The site on this Flammeovirgaceae STAS/SEC14 domain-containing protein posed a mixed chemical problem. Aromatic and aliphatic side chains offered surface for burial, but they lay among charged residues and loop backbone, whose polar groups are costly to cover without a hydrogen-bonding partner. All structures and effects on binding described here were estimates from structure prediction, and none was measured.

Target sequence: MFDFYKSANISIQFYEENSLLRANWFPESEEMTEEVLKKELLYWANGIKQFLPTRLLVDSRQFIFTISPSMQIWMAENIYPFYTKNEVKKQAFLVSHDFIARISIMQGVQEVGSIITESQYFVLEKEAFSWLLKEVNHTS

Starting binder sequence: SVKEELKQALADFASEAMRLQQKYPGLNFPLAASIMYAEALFKKVDRLSLEEIEEGKKEFKELQELVKRLVEEEEARQ

Folding the sequences together gives this model.
């Protein structure tokens, strides 16, 4: 495990054995400005570029900053190209129990080829790691 | 209550966004950001004033319209 970056708002670690880049949002992130958020996201994108991880884990359980629609447009222009360019395969999110309990579990999840990123949502870190470490199904 | 209604609307939106995320691989990342928005607002609703809830609803509606536009554009590309 390599500690790539840490601020008052986020920490980012690379797990070489698992090809996994992890972000942990801290509760202090509630008080960020959008300018600070942009800087944190650029460090995340640089971690993807530097380590070429195939797996991402984002712990958003303590993240309560509402990313505005205009900020989401900025992310589409400045952050998301790093994901597609660098062949990220799987992304897991840790989410709060109360939030996920209200969400209908999606049925009929389609298996898609290895050329796209698959995203999934978990309450328990253990379940997220178990899913992240499963091989992507290559057969049809 | 107004707070419970907003929480449920955010959860319903996130559920639909997760479904769309699987259906339209090209929208994986924008929809993930929309789901993060929904979770963030959901987690803070109980401590918001009624005025802050109305402001949050306006921004949430803008996000829903953004997602609708992204889906329409993605469908047109297919």
């Amino acid at each position: 495990m390599f500690d790539f970056y840490k601020s008052a708002n986020i920490s980012i670690q690379f797990y070489e054995e698992n090809s996994l880049l992890r972000a942990n949002w801290f509760p202090e992130s509630e008080e960020m400005t959008e300018e600070v958020l942009k800087k944190e996201l650029l460090y995340w994108a640089n971690g993807i570029k530097q380590f070429l991880p195939t797996r991402l884990l984002v712990d958003s359980r303590q993240f309560i900053f509402t990313i505005s629609p205009s900020m989401q447009i900025w992310m589409a222009e400045n952050i998301y190209p790093f994901y597609t360019k660098n062949e990220v395969k799987k992304q897991a999110f840790l989410v709060s129990h109360d939030f996920i309990a209200r969400i209908s579990i999606m049925q009929g999840v389609q298996e898609v080829g290895s050329i796209i990123t698959e995203s999934q949502y978990f309450v328990l870190e253990k379940e997220a790691f178990s899913w992240l470490l499963k091989e992507v199904n290559h057969t049809s | 209550s107004v707070k419970e209604e907003l929480k449920q609307a955010l959860a319903d939106f996130a559920s639909e966004a997760m479904r769309l995320q699987q259906k339209y691989p090209g929208l994986n990342f924008p929809l993930a950001a929309s789901i993060m928005y929904a979770e963030a607002l959901f987690k803070k609703v109980d401590r918001l004033s009624l005025e802050e809830i109305e402001e949050g609803k306006k921004e949430f509606k803008e996000l829903q319209e953004l997602v609708k536009r992204l889906v329409e554009e993605e469908e047109a590309r297919q």

The starting design, a 78-residue minibinder, was the first incumbent, meaning the best design so far. Its second helix lay against the target's Gln72, Phe93, Phe99 and the loop from Ser60 to Ile67. The first helix reached target Arg102 and Tyr121, and the third touched Pro69 and Ile73. Each replacement was made in the incumbent binder, and the residues it contacted belong to the target.

## Design 1: glutamate 39 to tryptophan

With glutamate 39 replaced by tryptophan, the predicted interface was about as good as the incumbent's. Glu39, in helix 2, had hydrogen-bonded to Ser60 and the Ser96 backbone while resting against Val95 and Phe99. The binder shifted, placing the indole against Arg102, Ile103 and Met106 and breaking the salt bridge from binder Glu4 to Arg102. New burial may have offset the polar losses.

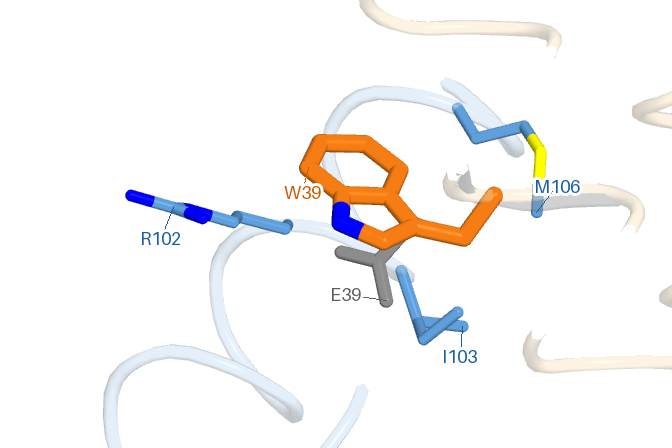
Glutamate 39 to tryptophan near Arg102, Ile103 and Met106, with the old binder laid onto the new pose (old side chain gray, new orange, target residues blue). The close-ups each come from a single predicted structure, whose polar contacts are dashed; the description keeps to bonds found in a majority of the models.

## Design 2: glutamine 21 to lysine

Changing glutamine 21 to lysine gave a modelled interface that was plausibly less stable. Gln21, in helix 1, had both hydrogen-bonded to Tyr121 and lain against it. Lysine bonded only to Ser119, apparently a poor exchange for that double contact.

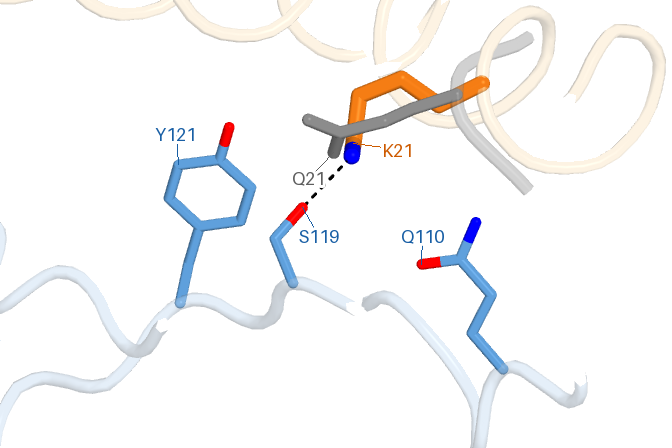
Glutamine 21 to lysine, with target Gln110, Ser119 and Tyr121.

## Design 3: lysine 43 to arginine

Replacing lysine 43 with arginine was predicted to reduce affinity greatly. From helix 2, Lys43 had donated hydrogen bonds to the backbone of Ser60, Arg61 and Phe63 and leaned on Ile64. The variant could not be placed reliably on the target. Charge was conserved, so the loop probably suited a compact ammonium group better than a broad, flat guanidinium.

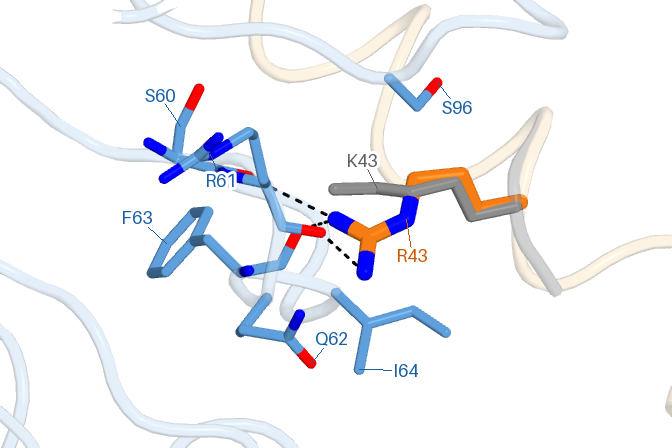
Lysine 43 to arginine, with target Ser60 through Ile64 and Ser96.

## Design 4: methionine 18 to leucine

The binder with methionine 18 changed to leucine performed like the incumbent in the predictions. Met18, in helix 1, had spanned Ile103 and Tyr121. The shorter leucine kept only Tyr121, suggesting that the reach to Ile103 was dispensable.

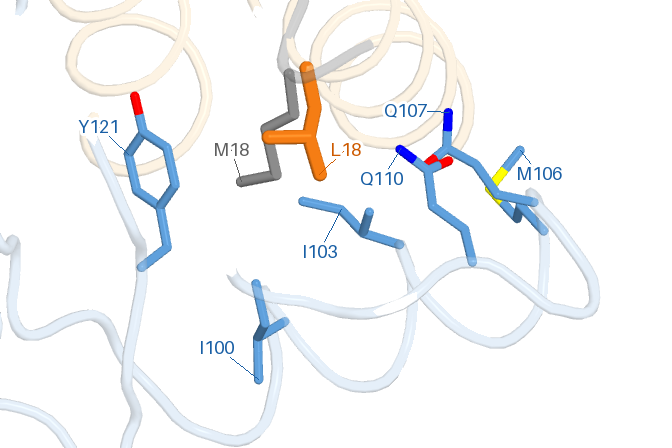
Methionine 18 to leucine, with target residues including Ile103 and Tyr121.

## Design 5: glutamate 39 to tyrosine

The glutamate 39 to tyrosine variant was expected to bind less avidly than the incumbent. As with tryptophan, the binder shifted and the bonds to Ser60 and Ser96 gave way to packing against Arg102, Ile103 and Met106. Tyrosine also hydrogen-bonded to Arg102, yet its smaller ring perhaps repaid less of the loss than the indole had.

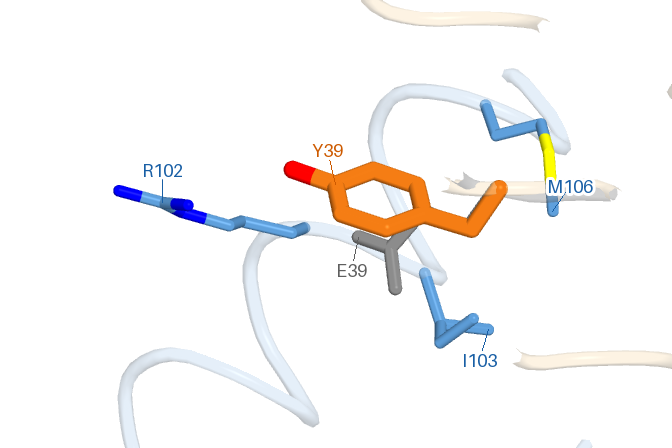
Glutamate 39 to tyrosine near target Arg102, Ile103 and Met106, with the old binder laid onto the new pose.

## Design 6: glutamine 8 to phenylalanine

In the model, the glutamine 8 to phenylalanine variant seemed to bind about as strongly as the incumbent. This helix 1 position traded a hydrogen bond to Arg102 for nonpolar contact with Met106. Either the two were of similar value or neither mattered much.

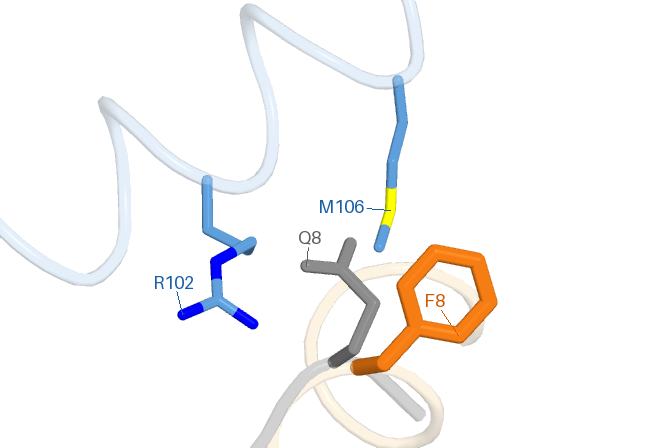
Glutamine 8 to phenylalanine, with target Arg102 and Met106.

## Design 7: lysine 44 to methionine

Replacing lysine 44 with methionine gave a predicted interface likely worse than the incumbent's. Both side chains only grazed Ile64 and Thr66 from helix 2, so local contacts did not explain the result. Farther away, binder Ala33 and Ser34 lost their contacts with Gln72, while binder Asn28 gained a bond to Glu118.

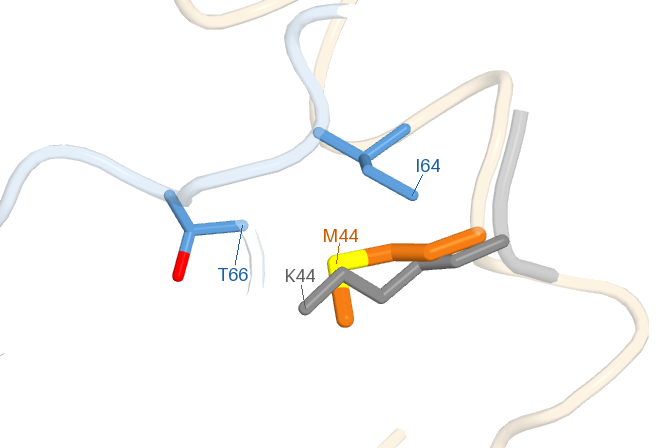
Lysine 44 to methionine, with target Ile64 and Thr66.

## Design 8: phenylalanine 42 to glutamate

After phenylalanine 42 was changed to glutamate, the computed interface was far less stable. The ring had extended from helix 2 over Asp98, Phe99 and Arg102, and no dependable binding arrangement emerged without it. Glutamate removed aromatic surface and probably brought a negative charge close to Asp98, costs that nearby Arg102 apparently could not offset.

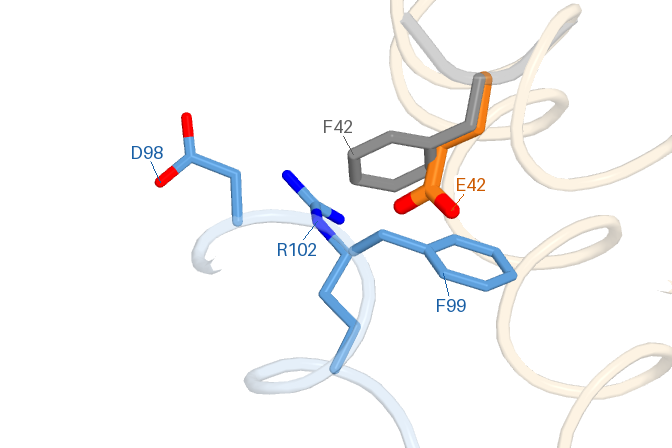
Phenylalanine 42 to glutamate near target Asp98, Phe99 and Arg102, with the variant laid onto the earlier design's pose.

## Design 9: alanine 40 to leucine

Changing alanine 40 to leucine was predicted to reduce affinity. The alanine methyl on helix 2 had fitted against Ile64 and Thr66, whereas leucine met Phe63 and Ile67. Along the same helix, binder Phe29 lost its packing against Tyr80 and Ala33 moved from Gln72 to Tyr80, suggesting that the added bulk disturbed a close fit.

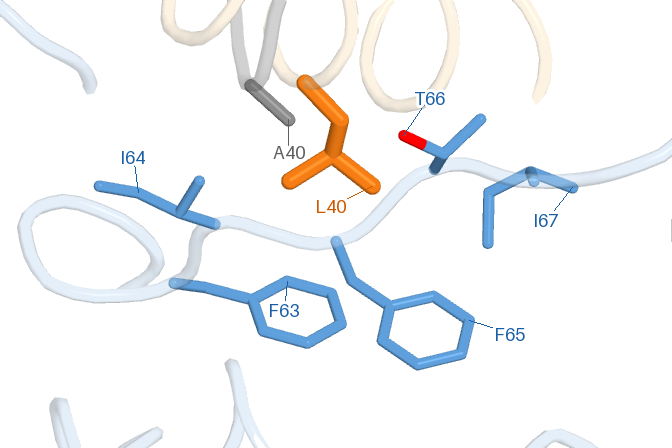
Alanine 40 to leucine, with target Phe63 through Ile67.

## Design 10: leucine 66 to alanine

The binder with leucine 66 replaced by alanine underperformed the incumbent in the predictions. Leu66 had joined helix 3 to the hydrophobic pair Pro69 and Ile73, but alanine made no lasting target contact. Binder Glu59 also left Ser68, consistent with a loosening of this edge of the interface.

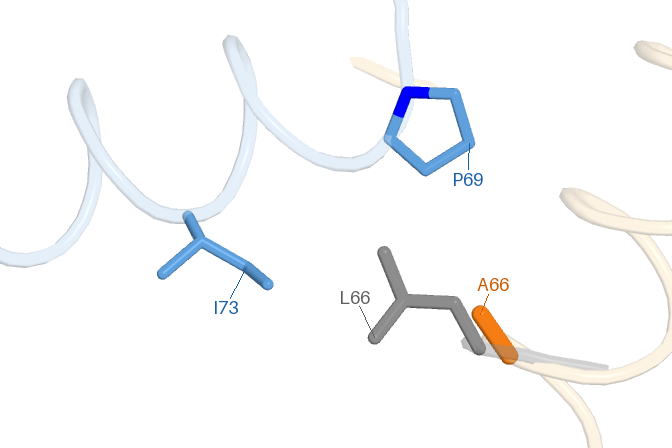
Leucine 66 to alanine, with target Pro69 and Ile73.

## Design 11: leucine 41 to histidine

The leucine 41 to histidine variant was expected to bind more avidly, and it became the incumbent. Both helix 2 side chains rested against Thr66. Binder Lys44 now did so too, while binder Pro25 lost contact with Ile116. A polar ring may have suited the partly polar threonine better, although no new hydrogen bond accounted for the gain.

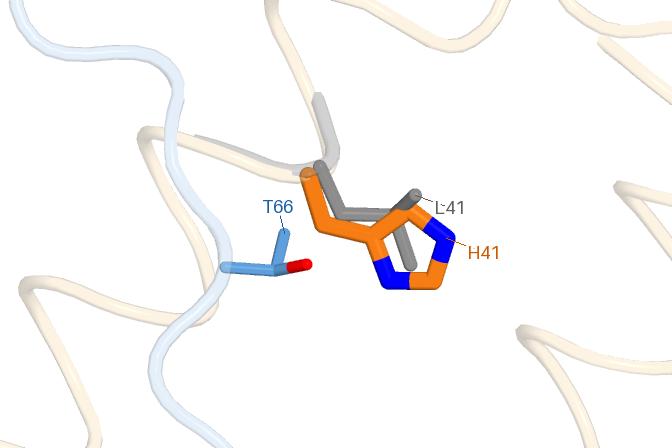
Leucine 41 to histidine, with target Thr66.

## Design 12: glutamate 62 to tyrosine

With glutamate 62 replaced by tyrosine, modelled binding seemed much weaker than that of the His41 incumbent. Glu62, in helix 3, had only brushed Pro69, and tyrosine packed against it. However, the binder's Phe29 lost its backbone hydrogen bond to Tyr80, Ala38 left Phe99, and Lys44 left Thr66. The new contact apparently came at the expense of the seating of helix 2.

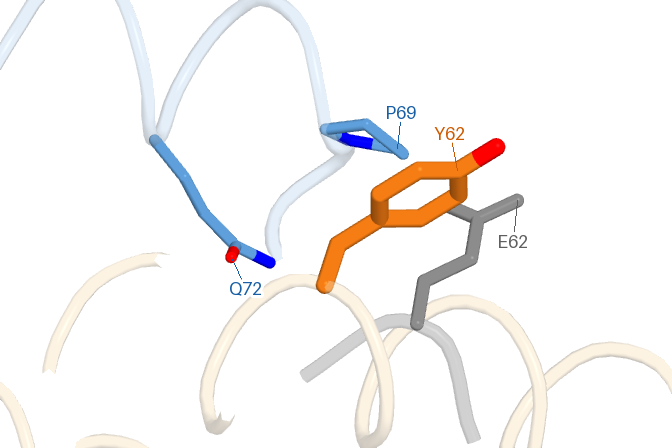
Glutamate 62 to tyrosine, with target Pro69 and Gln72.

## Design 13: alanine 33 to lysine

The predicted interface after changing alanine 33 to lysine was far worse than the incumbent's. Ala33, in helix 2, had sat against Gln72, and the variant's position on the target became uncertain. A long, charged side chain probably could not be accommodated where a methyl group had fitted.

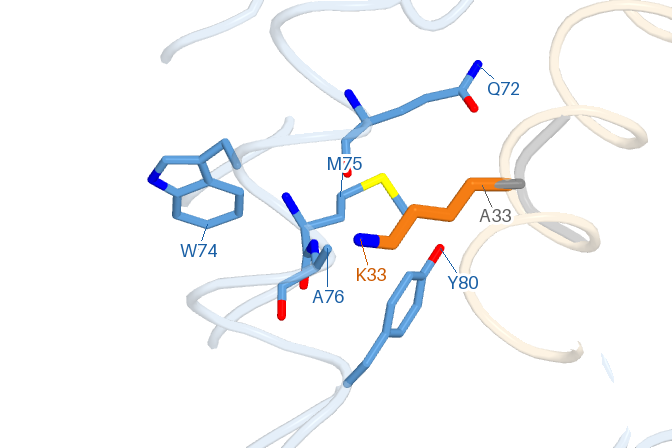
Alanine 33 to lysine near target Gln72, Met75 and Tyr80, with the variant laid onto the earlier design's pose.

## Design 14: phenylalanine 42 to proline

Replacing phenylalanine 42 with proline left the modelled interface much less stable. As with glutamate, the ring that had covered Asp98, Phe99 and Arg102 was gone, and no trustworthy complex was obtained. Proline also lacks a backbone amide hydrogen and may have distorted helix 2, but loss of the ring was the explanation common to both variants.

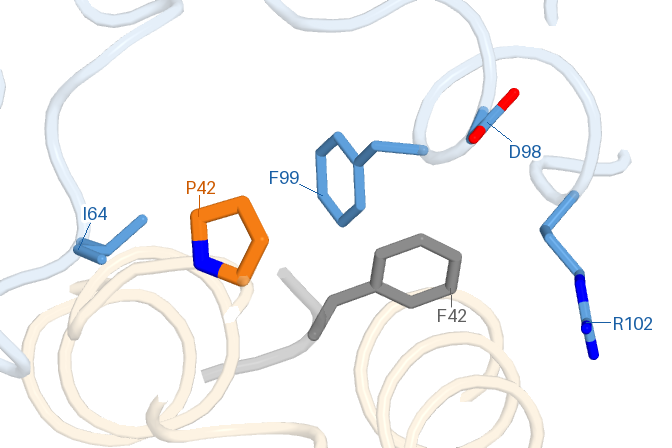
Phenylalanine 42 to proline near target Asp98, Phe99 and Arg102, with the variant laid onto the earlier design's pose.

## Design 15: phenylalanine 29 to asparagine

Changing phenylalanine 29 to asparagine was predicted to enhance affinity greatly, and it was carried forward with His41. Near the start of helix 2, asparagine kept the backbone hydrogen bond to Tyr80 and the packing against Tyr80 and Tyr83, giving up Thr84. Elsewhere, binder Met18, Pro25 and Asn28 gained contacts with Ile105, Ile116 and Thr117, respectively, while Lys44 left Thr66. The smaller side chain may have let this end of the binder settle closer to the target.

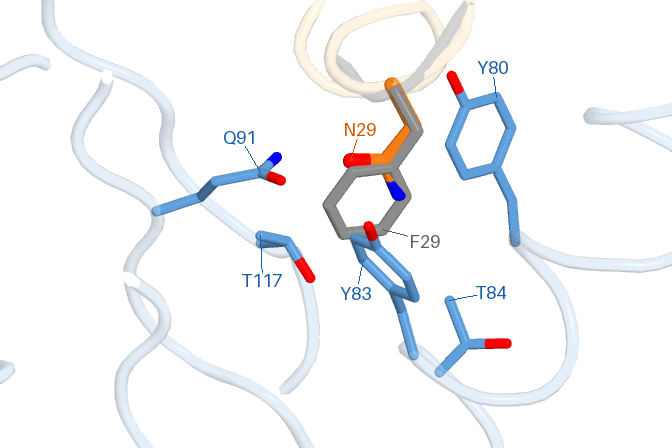
Phenylalanine 29 to asparagine, with target Tyr80, Tyr83, Thr84, Gln91 and Thr117.

## Design 16: glutamine 8 to methionine

The binder with glutamine 8 changed to methionine matched the new incumbent in predicted performance. Methionine gave up the hydrogen bond to Arg102 and scarcely reached that residue. Together with the phenylalanine result, this suggested that the bond contributed little.

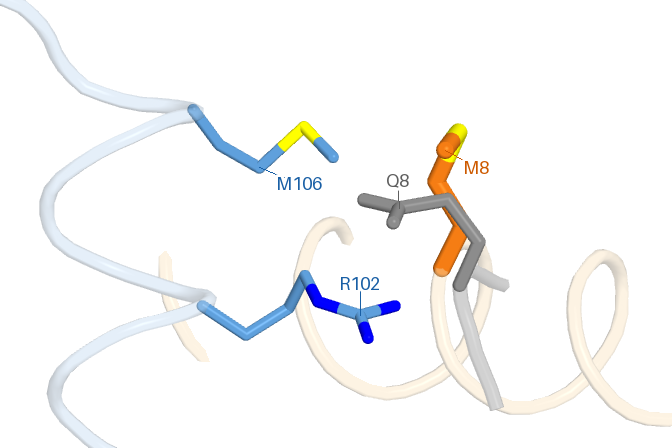
Glutamine 8 to methionine, with target Arg102 and Met106.

## Design 17: alanine 33 to serine

The alanine 33 to serine variant was expected to bind much as the incumbent did. Serine preserved the contact with Gln72 and added a hydrogen bond to Tyr80, while binder Pro25 lost Ile116. Given the lysine result, the position seemed to tolerate polarity in a small, uncharged side chain.

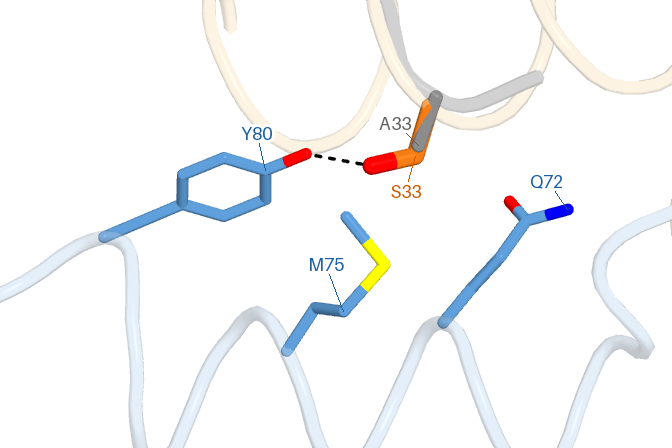
Alanine 33 to serine, with target Gln72, Met75 and Tyr80.

## Design 18: alanine 9 to serine

Computed binding of the alanine 9 to serine variant seemed about as strong as the incumbent's. Neither residue made a persistent target contact from this helix 1 position, so the added hydroxyl presumably had little to influence.

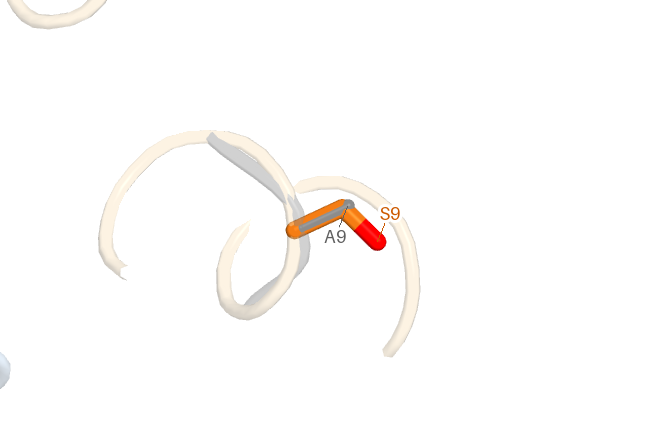
Alanine 9 to serine, with no target residue close enough to be drawn.

## Design 19: glutamine 22 to tyrosine

Replacing glutamine 22 with tyrosine gave a predicted interface likely equal to the incumbent's. In the incumbent, this helix 1 glutamine only skimmed Gly108 and Gln110. Tyrosine was similarly marginal against Met106, Gln107, Gly108 and Ile115, so its larger surface apparently went unused.

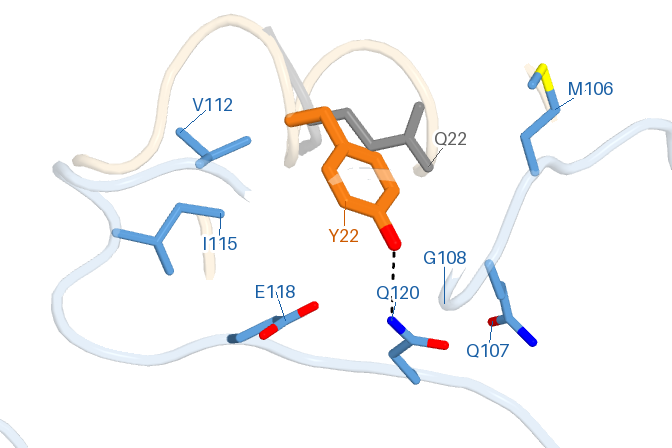
Glutamine 22 to tyrosine, with target residues including Met106, Gln107, Gly108 and Ile115.

## The resulting design

The best design overall was design 15, which combined leucine 41 to histidine with phenylalanine 29 to asparagine. Its interface was predicted with confidence and was computed to be far better than the starting one.

Final binder sequence: SVKEELKQALADFASEAMRLQQKYPGLNNPLAASIMYAEAHFKKVDRLSLEEIEEGKKEFKELQELVKRLVEEEEARQ

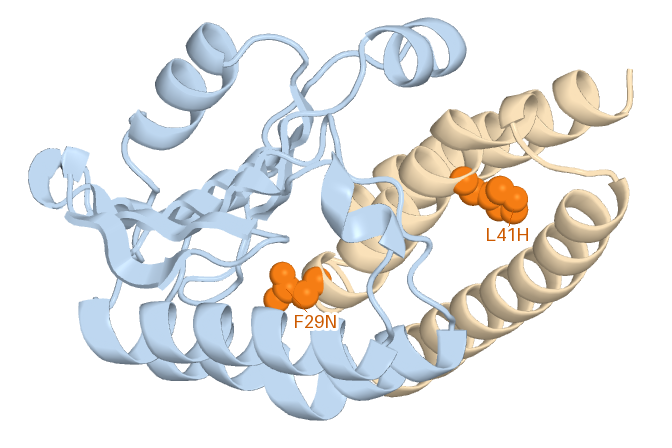
The whole final complex, with the target pale blue, the binder pale orange and the side chains that differ from the start as orange spheres.

The predictions favored a closely seated second helix, anchored by Lys43 bonding to the backbone of the target's Ser60 to Phe63 loop and by aromatic Phe42 covering Asp98, Phe99 and Arg102. Binder positions 33 and 40 appeared to need small side chains. Asparagine was preferred to phenylalanine at 29, beside target Tyr80 and Tyr83, and histidine to leucine at 41, beside Thr66. Glu39 supplied bonds to target Ser60 and Ser96, and aromatic replacements there shifted the binder without predicted benefit.

On the flanking helices, the predictions favored Gln21 against target Tyr121 and hydrophobic Leu66 against Pro69 and Ile73, while binder positions 8, 9, 18 and 22 tolerated the replacements tried. They argued most strongly against arginine at 43, removal of the ring at 42, lysine at 33 and tyrosine at 62, and also against methionine at 44. Overall, they favored side chains that preserved the fit of the whole helix over larger ones that added a local contact.